User: The target is ribosomal-protein-alanine N-acetyltransferase from unclassified Actinomycetota.

Target sequence: MVAEDTSGDIIGVCELLRGWKDPASAFIHSFYIIKKYRHQGIGRKLLQFVIDMLKASAFNSVSLTVAPDNNAAAKLYLNEGFEIKSILKNEYGPGIDRYLMEKML

Starting nanobody, numbered sequentially: EVQLQESGGGLVQAGGSLRLSCAASGSISSDDFLGWYRQAPGKQREVVAVIMSSGVKLYVDSVKGRFTISRDNAKNTVYLQMNSLKPEDTAVYYCNVRTLGRGPSSEWGKGTLVTVSS

The predicted pose of the binder on its target:
Amino acid sequence: MVAEDTSGDIIGVCELLRGWKDPASAFIHSFYIIKKYRHQGIGRKLLQFVIDMLKASAFNSVSLTVAPDNNAAAKLYLNEGFEIKSILKNEYGPGIDRYLMEKML
Amino acid sequence: EVQLQESGGGLVQAGGSLRLSCAASGSISSDDFLGWYRQAPGKQREVVAVIMSSGVKLYVDSVKGRFTISRDNAKNTVYLQMNSLKPEDTAVYYCNVRTLGRGPSSEWGKGTLVTVSS
Repeated sequence: MVAEDTSGDIIGVCELLRGWKDPASAFIHSFYIIKKYRHQGIGRKLLQFVIDMLKASAFNSVSLTVAPDNNAAAKLYLNEGFEIKSILKNEYGPGIDRYLMEKML
Repeated sequence: EVQLQESGGGLVQAGGSLRLSCAASGSISSDDFLGWYRQAPGKQREVVAVIMSSGVKLYVDSVKGRFTISRDNAKNTVYLQMNSLKPEDTAVYYCNVRTLGRGPSSEWGKGTLVTVSS
């Protein structure tokens, strides 16, 4: 899923993967809005749209990872009903930790 | 209360183009997403492209660069320009208006068949 502004410039991405072990689970692989367009509610609307689409497609859960120090993204995810499930150590490179967050649908 | 009427479907050869139109009547909220979904035989209905009232456009990755969604607010109409069509694009295409948040609501058009022959 790709977001564009009125000029056709790419301003954001939300990429989805289906769960390897559970086809009713989804994973948000990439989710970002470029800095110029942040704090305008676009990220929240994109995330809400993806959640609604997954519910309509009979998914049971959606998960993602977030850097522990990315407070704005973590707050967004918590506000949308995601919960921190675990900490992934070094899964994305040496010394790179991520929170694993999940929302039941 | 919102009524949606699609047009522009048909038979086209691979590599060809079609333009779908969806005329909306009734009230459309500034918080609504207006756009296109498709359903291929034996598959679930999937999003293709939607447009926010702000003009921000969302595309599924499989159509990015080939399809363009646009909106004419004066005519209360949304368009889907489909270029470089593939047999995999064969589906019934539905226009939809969707309100986000709690108590989700959506209104669907009747659909228009797009068939892409190889």

Advisor: All structures and binding outcomes here are computed, and none has been tested experimentally.

User: Does F33Y/L58V make the binder less effective at binding the target?

Advisor: No, it is predicted to be about equally effective. In CDR1, Y33 keeps phenylalanine's contact with target F49 but loses target K45. In CDR2, the smaller V58 still reaches target M1, A3, L46 and F49. Binder R98 loses its salt bridge to target D52, while binder G101 gains a backbone hydrogen bond there, perhaps an even trade. The start remains the running best.

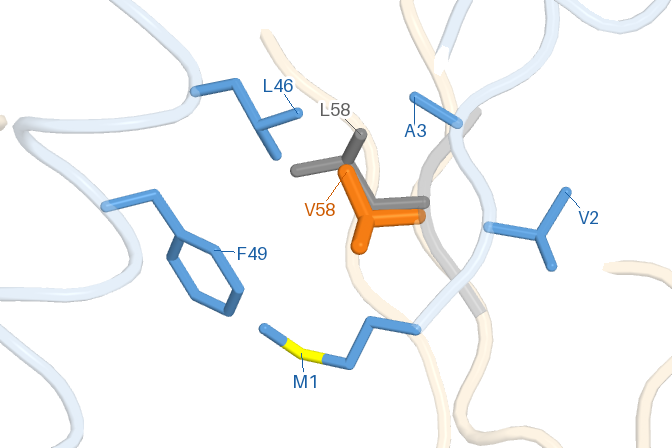
L58V beside target M1, A3, L46 and F49, with the old side chain gray, the new one orange and target residues blue. These views use one predicted model apiece and draw its polar contacts as dashes; the description keeps to bonds found in a majority of the models.

User: Is binding gained or reduced with L58I/Y59D?

Advisor: Reduced, by prediction, and no reliable pose emerges. The original Y59 lies against target E4 and forms a backbone hydrogen bond with target V2. Aspartate might repel E4, though the reshaped side chain at 58 could also contribute.

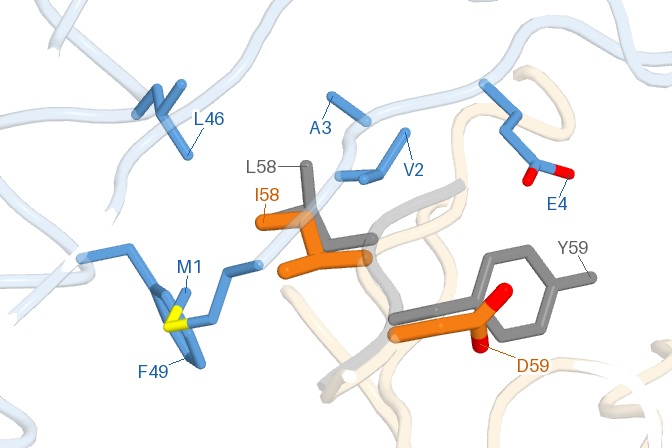
L58I/Y59D near target M1, V2, A3, E4, L46 and F49.

User: Is D31N/V56I/T99S predicted to improve on the running best?

Advisor: No, it is roughly equal. Binder I56 adds target I42 to valine's contact with target I11, while N31 and S99 make no lasting contact. Binder D32 gains a salt bridge to target K45, but binder L100 leaves target F49. These edits are not kept.

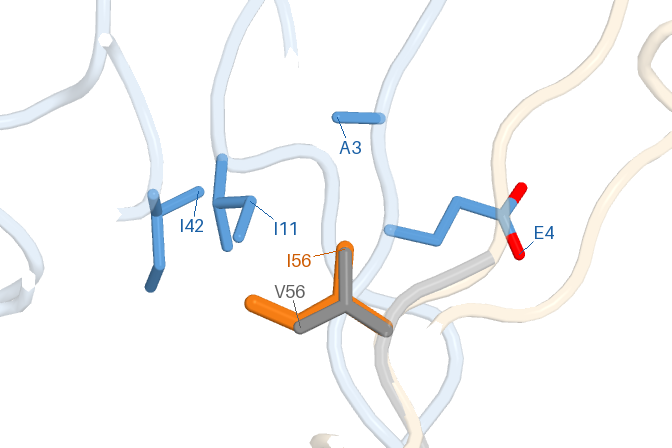
V56I near target I11 and I42.

User: Does L100M make this binder stickier?

Advisor: No, less sticky in the prediction, with no dependable placement. L100 in CDR3 rests against target Q48 and F49. Since this edit comes alone, it suggests that compact, branched leucine suits that surface better than flexible methionine.

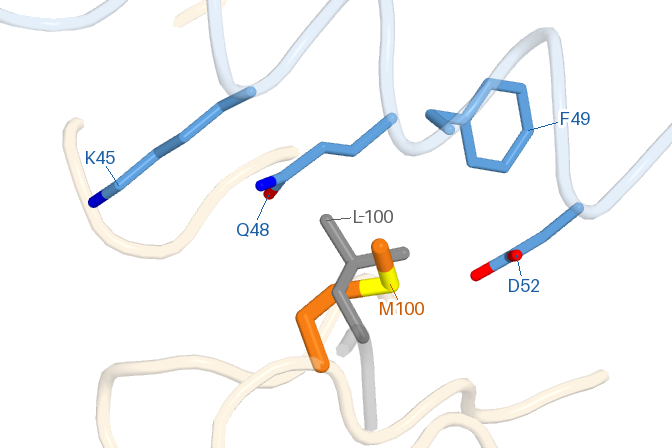
L100M near target K45, Q48, F49 and D52.

User: How would G55S/R98K change engagement with the target?

Advisor: It weakens predicted engagement and leaves the pose uncertain. Binder G55 only grazes target E4, D5 and T6, while R98 in CDR3 pairs with target D52. Lysine keeps the positive charge, and the original contacts do not explain the decline.

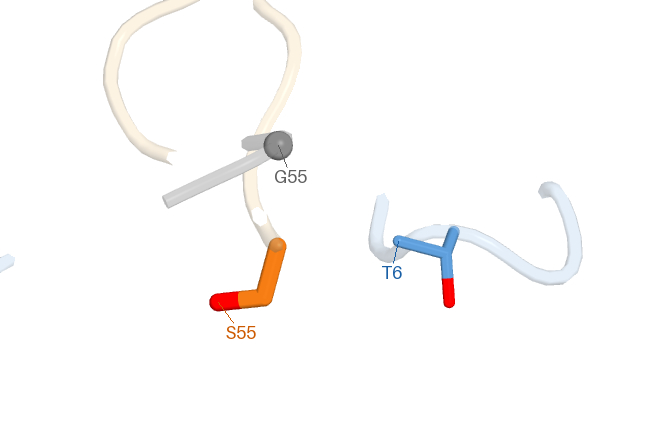
G55S near target T6.

User: Does F33L/K57R make the binder less effective?

Advisor: No, the modelled binding is about the same, so the start stays. Binder L33 holds target F49 but gives up target K45, which binder L100 picks up. R57 retains lysine's hydrogen bond with target E4, plausibly because that bond joins the two backbones.

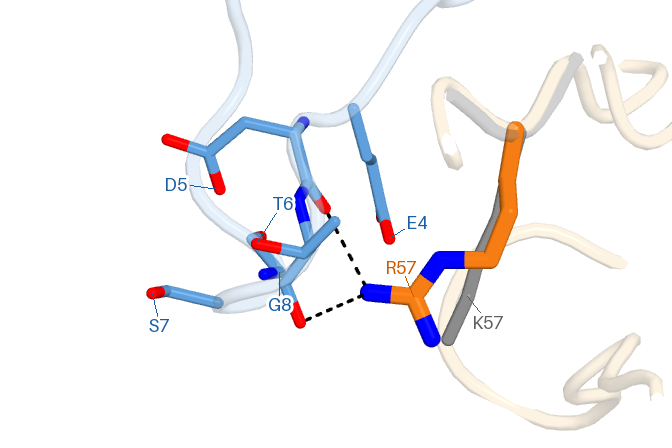
K57R beside target E4, D5 and T6.

User: Is binding gained or reduced with F33V/P104H?

Advisor: Predicted binding is reduced, without a trustworthy pose. Valine may be too short to replace F33 against target F49, which leucine and tyrosine both reach. Binder P104 has no stable target contact, but replacing it could alter the shape of CDR3, so the cause is unresolved.

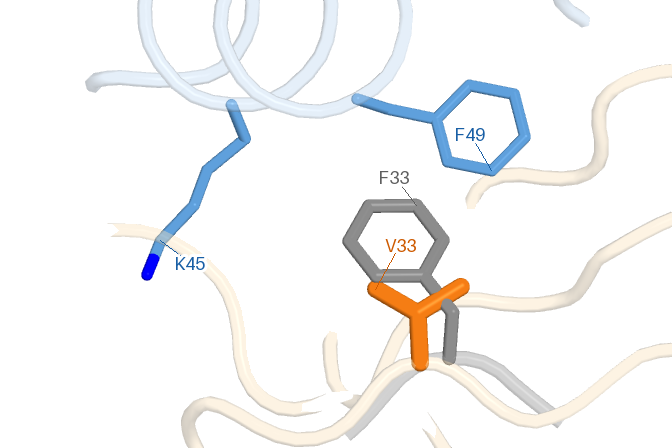
F33V near target K45 and F49.

User: Is D31F/L34V expected to improve on the running best?

Advisor: Yes, it is a predicted improvement and becomes the running best. Neither new CDR1 residue touches the target consistently, and the old D31 only brushes target K45. Binder D32 gains a salt bridge with K45 and binder M52 reaches target L46, while binder L100 loses target F49. The benefit may be indirect, through the positioning of the loop.

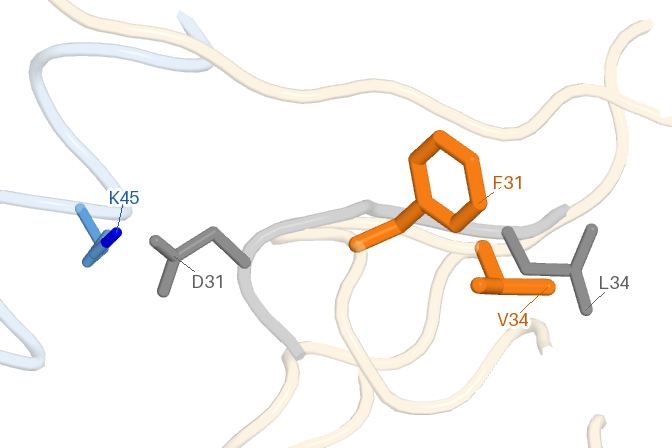
D31F/L34V with target K45.

User: Does adding G55H/K57F make the binder stickier?

Advisor: Yes, far stickier by prediction, and both edits carry forward. Binder F57 preserves the backbone bond to target E4 and adds packing against target D5 and T6, while H55 only skims that region. Binder M52 gains a backbone hydrogen bond to target K45, and binder D32 loses its salt bridge. The aromatic ring covering the target's loop is a plausible contributor, though neither edit is isolated.

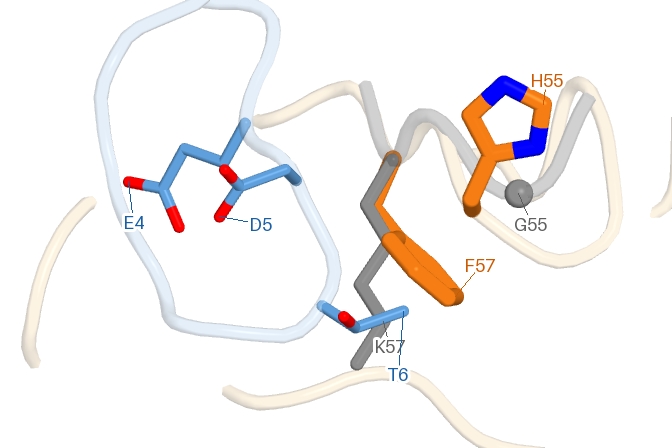
G55H/K57F beside target E4, D5 and T6.

User: How would F33Y/L58V change engagement on this background?

Advisor: It greatly weakens predicted engagement. Binder V58 touches target M1 and A3 but loses leucine's reach to target L46 and F49. Y33 keeps F49 and loses target K45, and binder R98 and L100 both let go of target D52. Uncompensated losses along the helix may explain why a previously neutral pair now hurts.

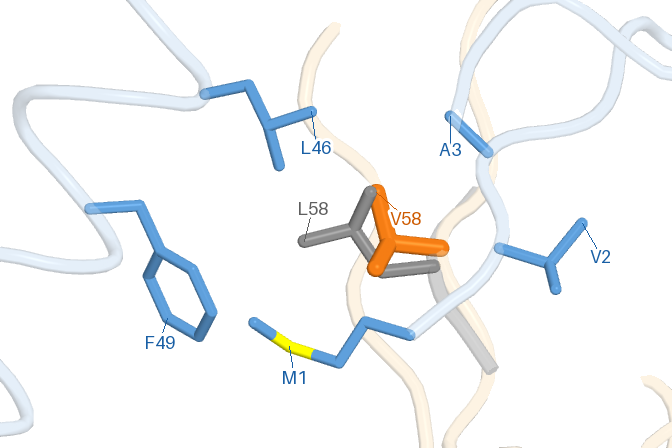
L58V near target M1, A3, L46 and F49.

User: Does V56I/L58V make the binder less effective?

Advisor: Yes, it is predicted to be less effective. Binder I56 touches target I11 and I42, as valine already does in the running best. V58 again gains target M1 but falls short of target L46 and F49, so this candidate seems to sacrifice hydrophobic packing for little return.

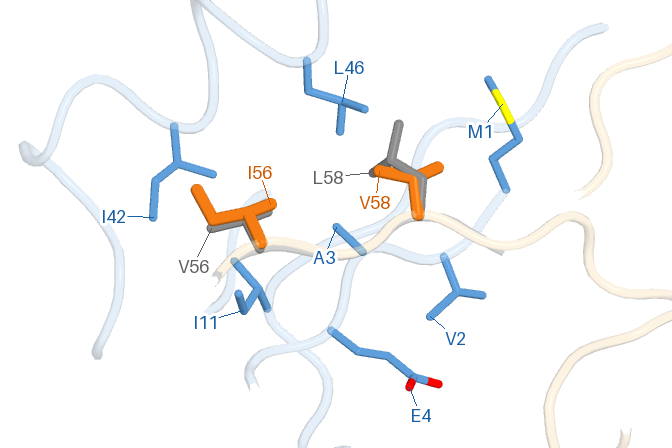
V56I/L58V near target M1, A3, I11, I42 and L46.

User: Is binding gained or reduced with H55S/V56I?

Advisor: Reduced, according to the prediction. Binder S55 loses histidine's faint contact with target I11, I56 finds no new partner, and binder L58 adds target M1. These small shifts do not clearly account for the result.

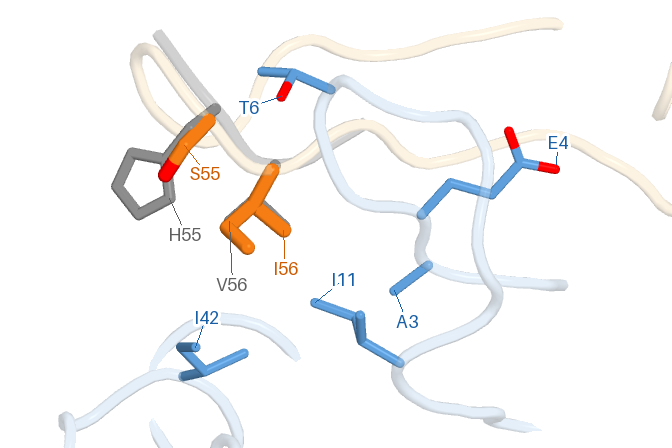
H55S/V56I near target E4, T6, I11 and I42.

User: Is M52D/Y59V predicted to improve on the running best?

Advisor: No, it is a large step backward, with no convincing pose. Binder M52 sits against target K45 and L46, where aspartate would probably bury a charge beside hydrophobic surface. Y59V also removes the ring lying on target E4. Either or both could be responsible.

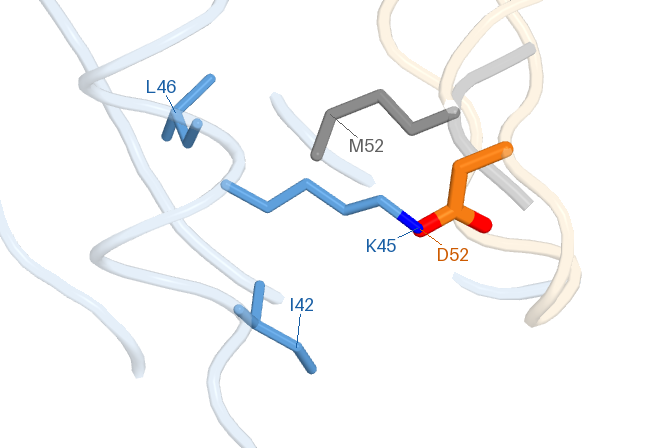
M52D near target I42, K45 and L46.

User: Does R98G make the binder stickier?

Advisor: Yes, it is predicted to be stickier and becomes the running best, despite losing the salt bridge to target D52. Binder M52, L58 and L100 gain contacts with target F49, M1 and K45, respectively. Binder F33 leaves K45, M52 loses its hydrogen bond there, and binder V47 leaves target M53. Removing the bulky arginine may let the interface settle differently, outweighing an exposed charge pair.

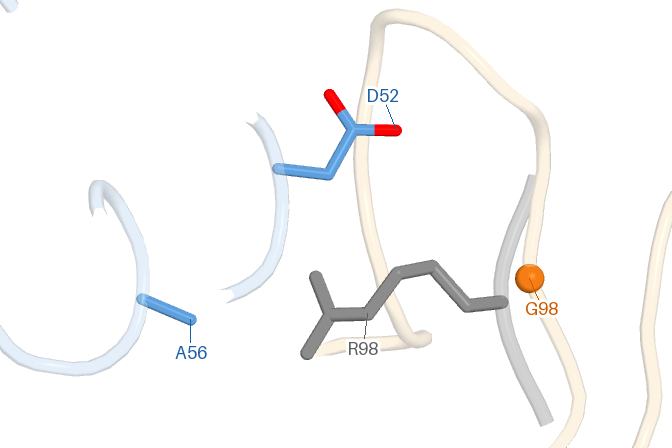
R98G near target D52 and A56.

User: How would F33M/V56P/L58G change engagement?

Advisor: It sharply weakens predicted engagement, and no clear pose remains. Binder F33 contacts target F49, V56 meets target I11 and I42, and L58 spans target M1, A3, L46 and F49. Glycine removes that last side chain entirely, and proline may distort the CDR2 strand, but the three effects cannot be separated.

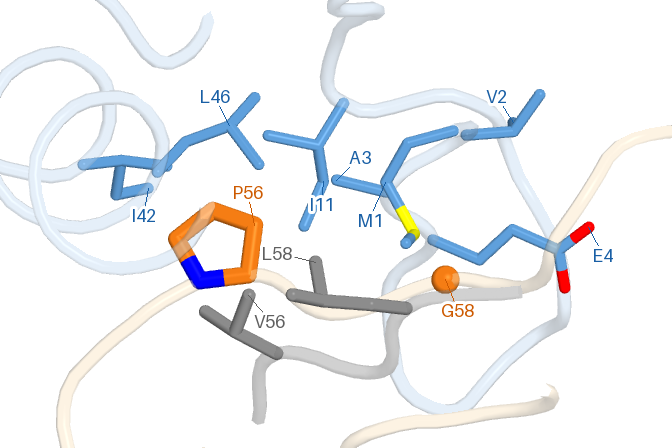
V56P/L58G laid onto the earlier design's pose, near target M1, A3, I11, I42 and L46.

User: Does F33Y/H55S/L58V make the binder less effective?

Advisor: No, it is predicted to be more effective and becomes the running best. Binder Y33 keeps target F49, adds target M53 and hydrogen-bonds to target D52, which also gains a backbone bond from binder G103. V58 loses F49 but retains target M1, A3 and L46. Binder V47 shifts from M1 and F49 to M53, and S55 stays peripheral. Removing R98 may have freed D52 for the tyrosine hydroxyl, although H55S also distinguishes this candidate from the earlier F33Y/L58V ones.

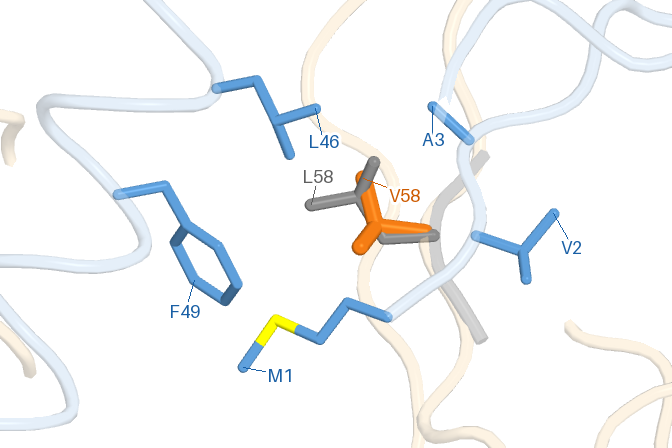
L58V beside target M1, A3, L46 and F49.

User: Is binding gained or reduced with M52F?

Advisor: Predicted binding is reduced. Binder F52 touches target K45 and F49 just as methionine does, and binder V56 gains target I11, but Y33 loses target M53. The rigid ring may fit less comfortably than a flexible chain and shift the nearby packing.

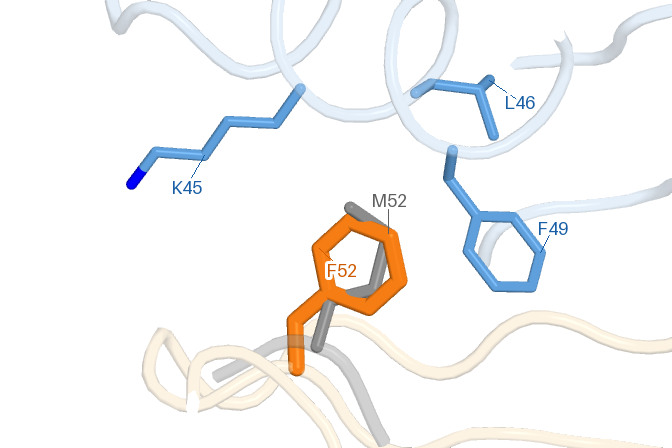
M52F near target K45, L46 and F49.

User: Which design is best overall, and what does this target want from a binder?

Advisor: The best carries D31F/F33Y/L34V/G55S/K57F/L58V/R98G. It is predicted to bind far better than the start, with a confidently modelled interface.

Final sequence: EVQLQESGGGLVQAGGSLRLSCAASGSISSFDYVGWYRQAPGKQREVVAVIMSSSVFVYVDSVKGRFTISRDNAKNTVYLQMNSLKPEDTAVYYCNVGTLGRGPSSEWGKGTLVTVSS

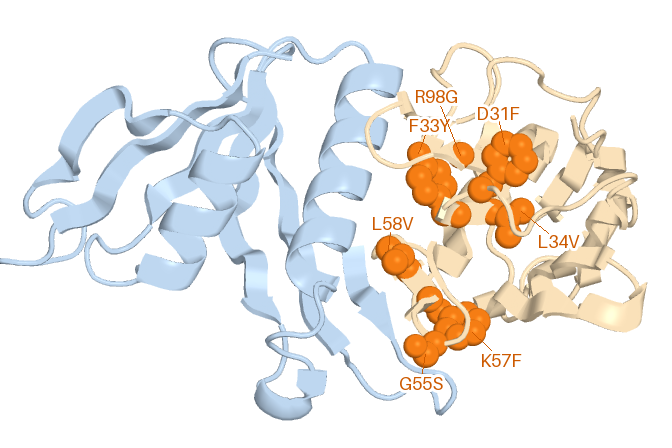
The final complex, with the target pale blue, the binder pale orange and side chains differing from the start as orange spheres.

The predictions favor a grip on two regions. At the target's N-terminal strand, binder F57 and Y59 make backbone bonds with target E4 and V2, while their aromatic rings cover E4 through T6. Framework K64 adds a salt bridge to E4, and framework D61 bonds to the backbone of target M1.

Along the target's helix, they favor hydrophobic side chains of fitting size: binder V56 on I42, V58 on L46, V50, flexible M52 and branched L100 around F49, and Y37, V47 and P104 on M53. Binder Y33 spans F49 and M53 and joins the G101 and G103 backbones in hydrogen bonding to target D52. Glycine is preferred to arginine at binder 98, and F33Y/L58V appears in an improved design only after that change.

The edits most clearly disfavored are L100M and M52F, each tried alone. Combinations that put aspartate at binder 52, replace Y59, shrink 33 to valine, or place proline at 56 and glycine at 58 also fare worse in the predictions, though individual blame remains uncertain.